Designing a nanobody against the ribonuclease P protein of Coprothermobacter

The surface this nanobody covers on its target, the protein component of Coprothermobacter ribonuclease P, includes an exposed strand and a nearby helix running into a tryptophan-bearing loop. Every structure and effect on binding described here is computed, not measured.

Target sequence: MRRSLRLQGKKNFSRVYKEGSVVRSDYVVVYFLPASEQRVAVVVSKRFGNAVRRNRIRRLLLEAWQENHDHLPSGYYIILPRSSLLSVEENVWRSKVKELFHEWQWASGKNSPHCSAVL

Starting nanobody: EVQLVESGGGLVQPGGSLRLSCAASGFTISTYAIAWFRQAPGKEREGVSGIRISDNIEYYADSVKGRFTISSDNAKNTVYLQMNSLRPEDTAVYYCARASEESRIFYTQEGMDYWGKGTLVTVSS

This is the structural model for those sequences.
Amino acid sequence: MRRSLRLQGKKNFSRVYKEGSVVRSDYVVVYFLPASEQRVAVVVSKRFGNAVRRNRIRRLLLEAWQENHDHLPSGYYIILPRSSLLSVEENVWRSKVKELFHEWQWASGKNSPHCSAVL
Amino acid sequence: EVQLVESGGGLVQPGGSLRLSCAASGFTISTYAIAWFRQAPGKEREGVSGIRISDNIEYYADSVKGRFTISSDNAKNTVYLQMNSLRPEDTAVYYCARASEESRIFYTQEGMDYWGKGTLVTVSS
Repeated sequence: MRRSLRLQGKKNFSRVYKEGSVVRSDYVVVYFLPASEQRVAVVVSKRFGNAVRRNRIRRLLLEAWQENHDHLPSGYYIILPRSSLLSVEENVWRSKVKELFHEWQWASGKNSPHCSAVL
Repeated sequence: EVQLVESGGGLVQPGGSLRLSCAASGFTISTYAIAWFRQAPGKEREGVSGIRISDNIEYYADSVKGRFTISSDNAKNTVYLQMNSLRPEDTAVYYCARASEESRIFYTQEGMDYWGKGTLVTVSS
């Protein structure tokens, strides 16, 4: 993962959590806030295991996002695994998360809202 | 013919709750994405929440996340929007819509091919 794509700063995280929309799926929750930059973070709580396990989950989630980032809308992404991720084989949740981002990239958010004053 | 019929709107005080229903006919909801939109007087229609039932994906706009919950009952061919902690700014006509099979994100109205007639929700003290 290129460091230039990492979402950084407590204020940016708080802003995305407070102001972003949310997509819930079987294995992840994704917060999204439109912005001119494209940035990503993965937040893995300690309930997902030791540091080695958490770092692996983080890397694999970032990889799934990165694989599709060229087609995803510009903005800030925060990806959080759900506890259900621990109940299935790694291949299963990786495939579903990649599919989520692949299908997210189809066009429905390409146009700005029809409020020109926000541009 | 494809139809979507919303119900459950009404007048409620701030902090109250309502549950909206979207009864579908002419198609099976389990193979589609269904979304709720709303339009307040003088405003553009905006996406509120959506569900793609086949893979259990739910969407919530920033203004409603944590307060609204979308769900489905496939046996009744019906989608629900549970609205909690209602605020005056939630006052709007709420519409149920079906995404076209080509739509992958159901939070924008451009991806919808069929719409219900709407149900009015008024939140006032």

Numbering is sequential along each chain, not by antibody convention. Initially, binder Glu58 and Tyr60 pair backbones with target Arg24 and Val22. Replacements are all in the binder: positions 52 to 59 lie in its CDR2 loop, and 104 to 111 in CDR3.

1. Problem: Binder Tyr59 rests on target Ser21, and Thr108 grazes target Ser108. Does Y59L/T108L weaken or strengthen binding? Solution: It greatly weakens predicted binding. No reliable pose emerges; losing the aromatic ring may matter, but either replacement could be responsible.

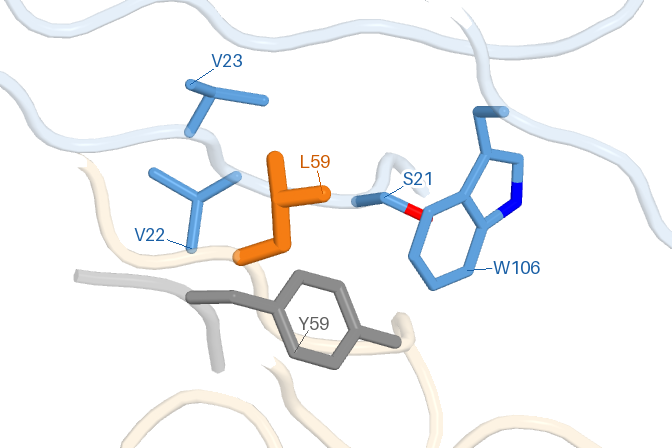
Y59L is shown with the old side chain gray, the new one orange, and target Ser21, Val22, Val23 and Trp106 blue. The close-ups each come from a single predicted structure, whose polar contacts are dashed; the text goes by what most predictions agree on, which may be fewer bonds.

2. Problem: Binder Tyr59 meets target Ser21, while Arg104 lies against target Trp106. Does Y59W/R104K outperform the starting design at binding? Solution: No, it is predicted to underperform badly. Its placement is uncertain, suggesting that conserving aromaticity and charge is not enough.

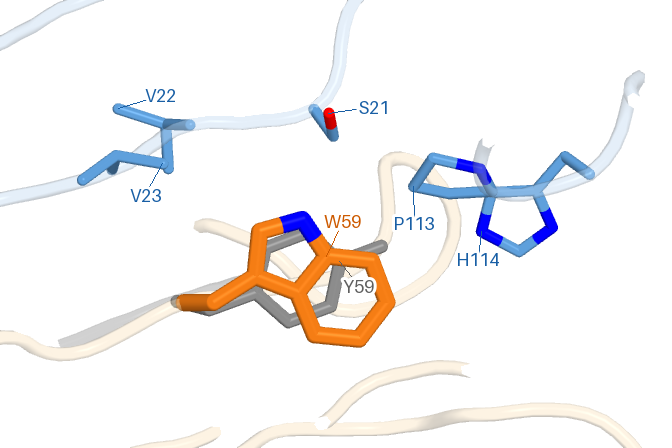
Y59W is shown with target Ser21, Val22 and Val23.

3. Problem: Binder Arg52 forms a salt bridge with target Glu103, while Ile57 and Tyr59 touch target Leu100 and Ser21, respectively. Could R52F/I57V/Y59M weaken the interaction? Solution: Yes, a severe weakening is predicted. No dependable contacts can be read, though phenylalanine cannot keep the salt bridge.

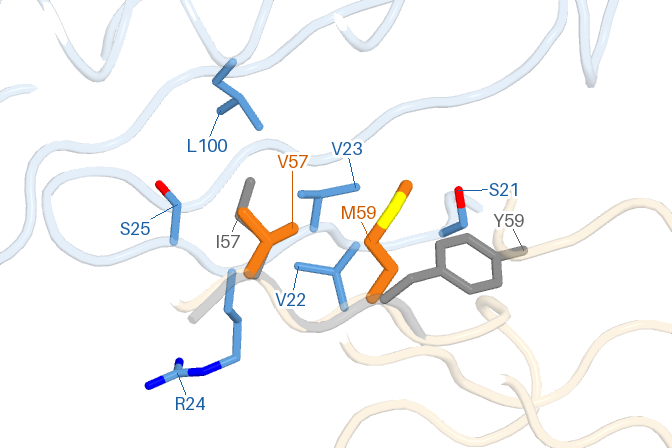
Y59M and I57V are overlaid on the earlier pose, beside target Ser21, Val23 and Leu100.

4. Problem: Binder Arg52 pairs with target Glu103, and Ile105 leans on target Trp104. Say what R52Y/I105W does to the interaction. Solution: It loosens the modelled interaction sharply, so the starting design stays. The pose is unresolved, and lost charge at 52 is again a possible cause.

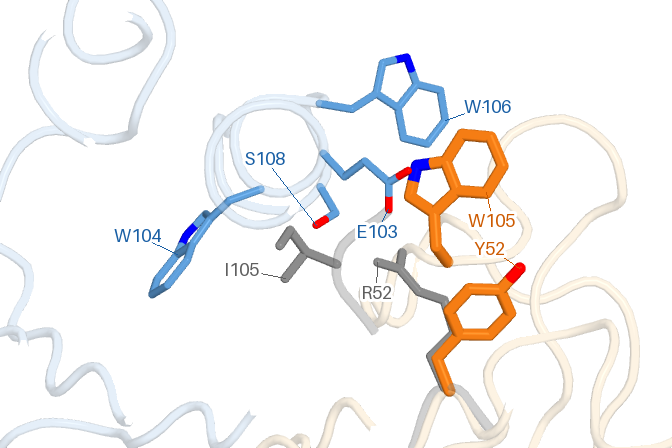
I105W and R52Y are overlaid on the earlier pose, beside target Glu103, Trp104 and Trp106.

5. Problem: Binder Asp55 sits near target Glu103, while Tyr107 has no steady partner. Does D55N/Y107I weaken or strengthen binding? Solution: It strengthens predicted binding and becomes the best design so far. Asn55 hydrogen-bonds to target Glu103, and Ile107 finds no lasting contact. The pose shifts, costing binder Tyr60 and Asp62 some packing. Relief of repulsion between acidic side chains is a plausible reason, although neither replacement is tested alone.

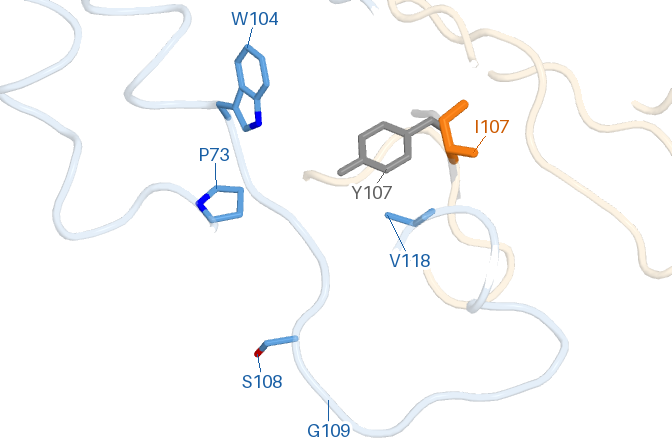
Y107I is shown with target Trp104, Ser108 and Val118.

6. Problem: Binder Asn56 now hydrogen-bonds to target Asp26, and Thr108 contacts target Val118. Does N56D/T108H outperform the best design so far? Solution: No, its computed binding falls far short. It cannot be placed reliably, perhaps because Asp56 would repel target Asp26.

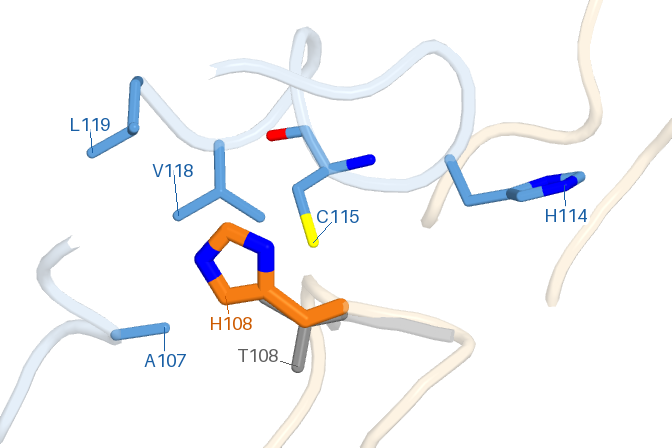
T108H is overlaid on the earlier pose, beside target His114, Cys115 and Val118.

7. Problem: Binder Ile105 brushes target Trp106, while its Gln109 and Gly111 make no steady contact. Could I105F/Q109E/G111K weaken the interaction? Solution: Unlikely; it is predicted to strengthen it, and all three replacements carry forward. Phe105 only skims target Gln105 and Trp106, and the new charges find no stable partners. Elsewhere, binder Asp62 gains packing with target Gly20, and Ile107 with target Trp106, so the benefit may be indirect.

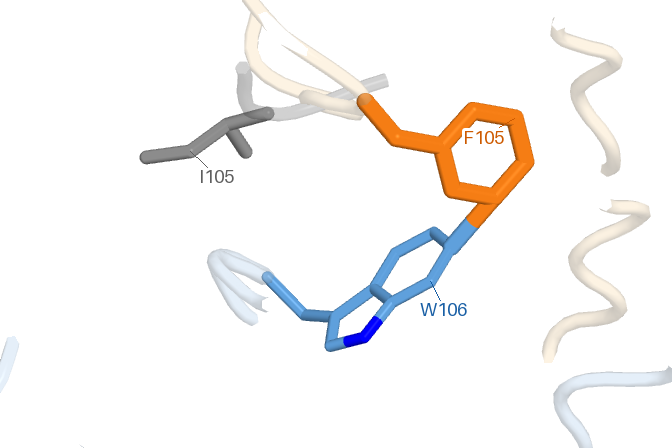
I105F is shown beside target Trp106, with the old binder overlaid on the new pose.

8. Problem: Binder Asn56 bonds to target Asp26, Tyr59 touches target Ser21 and Trp106, and Phe106 meets target Gln105. Say what N56M/Y59R/F106V does to the interaction. Solution: It is expected to loosen it greatly. No trustworthy arrangement appears, possibly because a hydrogen bond and aromatic packing are surrendered together.

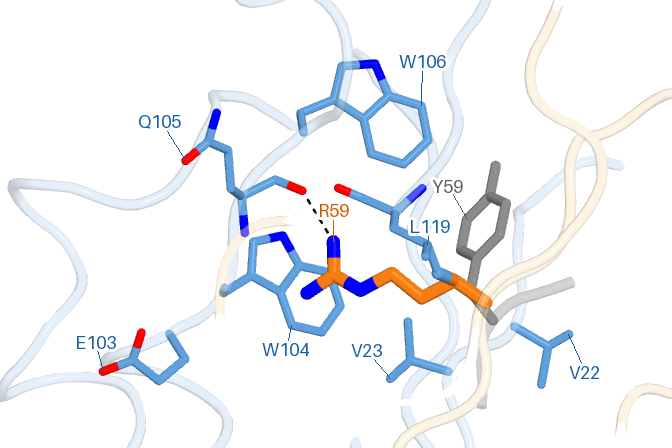
Y59R is shown with target Val23, Glu103 and Trp106.

9. Problem: Binder Asn55 and Arg104 contact target Glu103, while Ile57 nestles against target Leu100 and Trp106. Does N55A/I57Y/R104K weaken or strengthen binding? Solution: It weakens predicted binding substantially. Tyr57 touches target Ser25 and Leu100 and bonds to the target backbone at Lys96 and Leu100, while Lys104 meets target Gln105. However, Ala55 merely grazes target Asp26, and the shifted pose breaks binder Glu58's salt bridge with target Arg24. The bulkier ring may displace the binder, outweighing its new bonds.

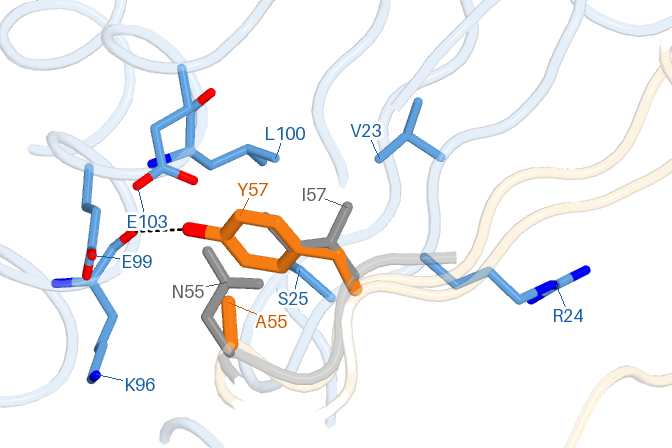
I57Y and N55A are shown with target Ser25, Lys96, Leu100 and Glu103.

10. Problem: Binder Tyr59 lies against target Ser21 and Trp106, and Arg104 against target Glu103. Does Y59E/R104Y outperform the best design so far? Solution: No, it is predicted to bind far less well. Its position is uncertain; a more negative binder may be unwelcome near target Glu103.

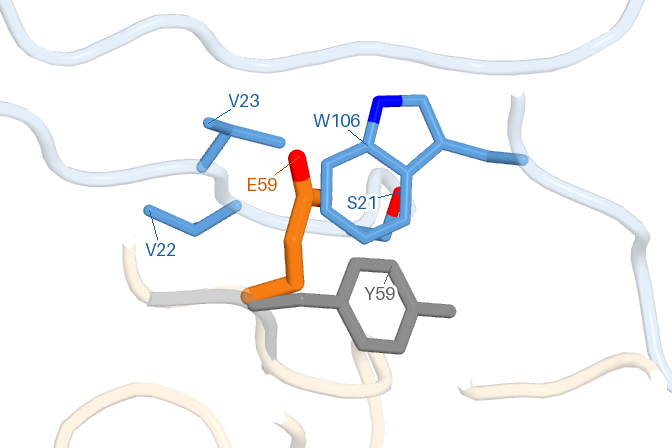
Y59E is overlaid on the earlier pose, beside target Ser21, Val23 and Trp106.

11. Problem: Binder Asn55 and Arg104 meet target Glu103, Tyr59 touches target Ser21 and Trp106, and Phe105 skims target Gln105 and Trp106. Could N55E/Y59A/R104K/F105Y weaken the interaction? Solution: Yes, the predicted loss is large. In a shifted pose, Lys104 and Tyr105 contact target Glu103, and Tyr105 also reaches target Trp104. But Glu55 brings a like charge beside that glutamate, and Ala59 scarcely reaches target Val22 and Val23. Repulsion and lost packing probably combine.

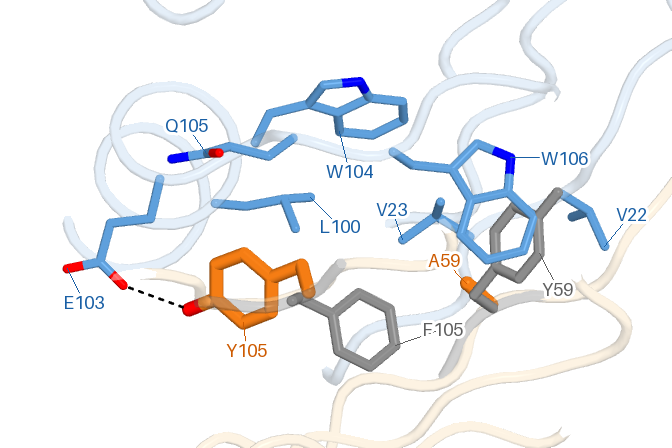
F105Y and Y59A are shown with target Val22, Val23, Glu103 and Trp104.

12. Problem: Binder Arg52 and Asn55 bond to target Glu103, Phe105 brushes target Gln105 and Trp106, and Phe106 rests on target Gln105. Say what R52K/N55Y/F105R/F106I does to the interaction. Solution: It tightens the modelled interaction, giving a new best design so far. Lys52 and Arg105 form salt bridges with target Glu103, while Tyr55 hydrogen-bonds to it and lies against both it and target Glu99. Arg105 and Ile106 contact target Trp106. Surrounding the acid with complementary groups may offset the salt bridge that binder Glu58 loses as the pose moves.

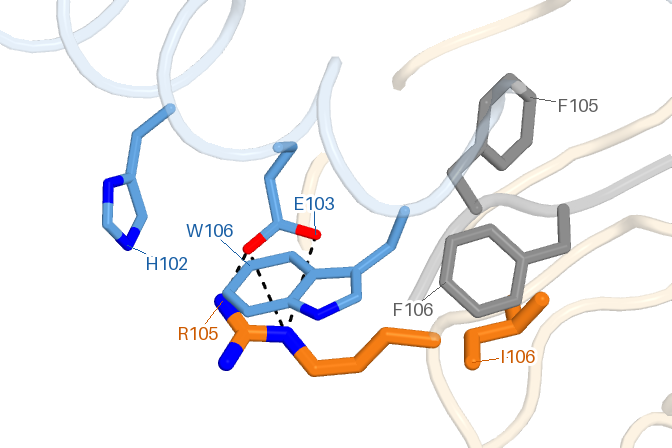
F105R and F106I are shown beside target His102, Glu103 and Trp106, with the old binder overlaid on the new pose.

13. Problem: Binder Tyr55 touches target Glu99 and bonds to target Glu103, while Ile107 contacts target Ala107 and Pro113. Does Y55F/I107N weaken or strengthen binding? Solution: It strengthens predicted binding, and both replacements are kept. Phe55 retains the packing, suggesting that the hydroxyl is dispensable. Asn107 rests on target Trp106 and bonds to the backbone of target Ala107. The pose shifts, and binder Tyr59 gains hydrogen bonds to the target backbone at Glu103 and Gln105, which may contribute.

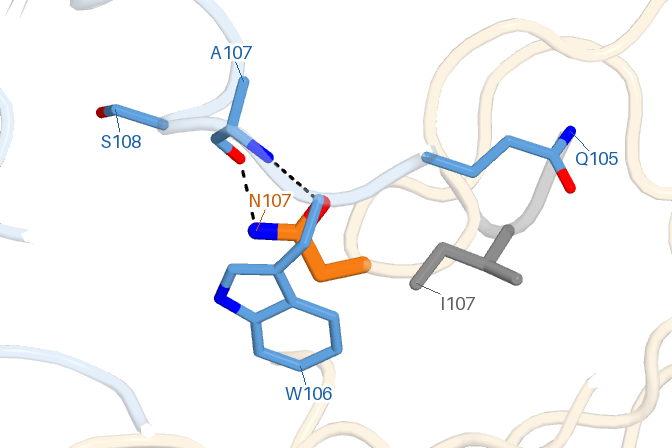
I107N is shown beside target Trp106 and Ala107, with the old binder overlaid on the new pose.

14. Problem: Binder Asn56 bonds to target Asp26, while Ile106 pairs backbones with target Gln105 and touches target Trp106. Does N56V/I106E outperform the best design so far? Solution: No, it is expected to underperform by a wide margin. No convincing complex forms; valine cannot supply a side-chain hydrogen bond, and glutamate may suit the tryptophan surface poorly.

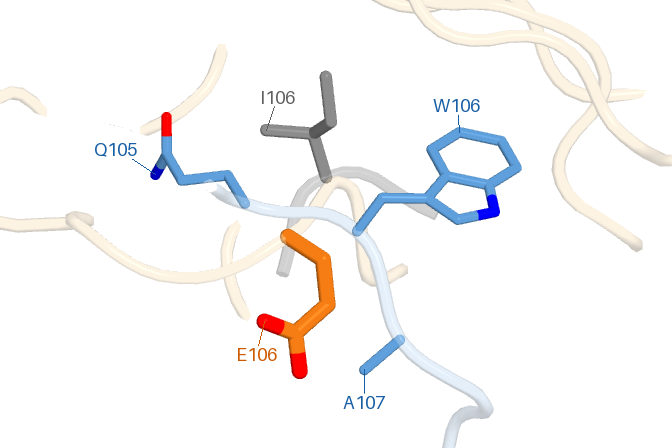
I106E is overlaid on the earlier pose, beside target Gln105, Trp106 and Ala107.

15. Problem: Binder Ile57 sits on target Leu100, Arg105 now bonds to the target backbone at Ser108 and Gly109, and Thr108 touches that glycine. Could I57W/R105H/T108Q weaken the interaction? Solution: Yes, a steep drop is predicted. The pose is too uncertain to interpret, but tryptophan may crowd the helix, and histidine lacks arginine's reach.

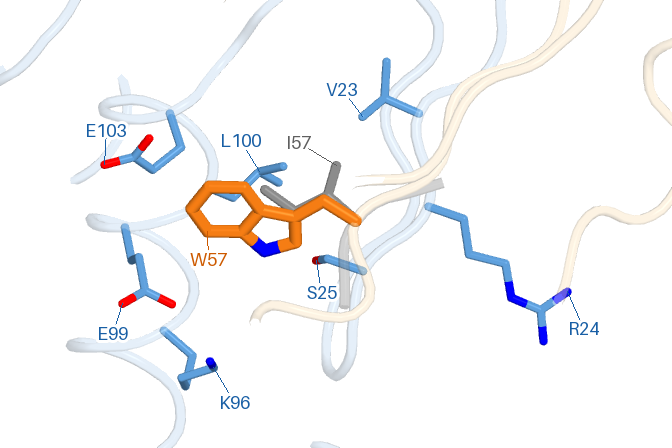
I57W is overlaid on the earlier pose, beside target Ser25, Lys96 and Leu100.

The best design overall comes from trial 13. It carries R52K/D55F/I105R/F106I/Y107N/Q109E/G111K and is predicted to bind far better than the start, with a confidently modelled interface.

Final nanobody: EVQLVESGGGLVQPGGSLRLSCAASGFTISTYAIAWFRQAPGKEREGVSGIKISFNIEYYADSVKGRFTISSDNAKNTVYLQMNSLRPEDTAVYYCARASEESRRINTEEKMDYWGKGTLVTVSS

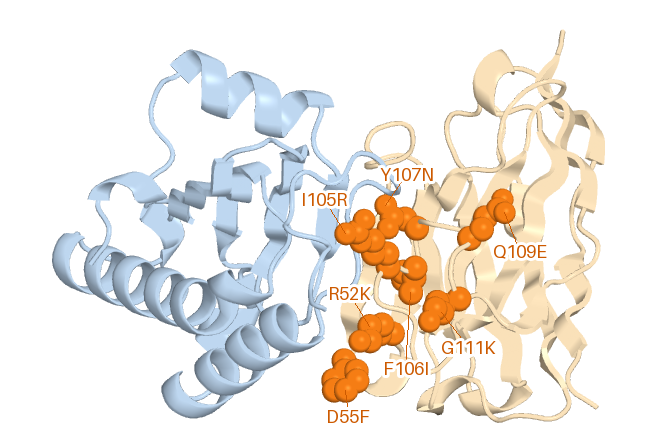
The whole final complex is shown with the target pale blue, the binder pale orange, and side chains that differ from the start as orange spheres.

What does this target want? Along its strand, the predictions favor backbone pairing through binder Glu58 and Tyr60, with binder Lys65 bonding to the target backbone nearby. Around target Glu103, they favor a positive side chain at binder position 52 and a neutral one, such as phenylalanine, at 55. Along the target loop from Gln105 to Gly109, they favor hydrophobic packing by binder Ile106, flanked by the hydrogen-bond donors Arg105 and Asn107.

They also favor keeping binder Asn56 for its bond to target Asp26, a medium-sized hydrophobic Ile57 against target Leu100, and Tyr59 for both packing and hydrogen bonding. Every variant altering these, or binder Arg104 or Thr108, fares much worse, though always alongside other replacements, so individual blame is uncertain. With that caution, the predictions argue against acids at binder positions 55, 56, 59 and 106, and aromatic rings at 52 and 57.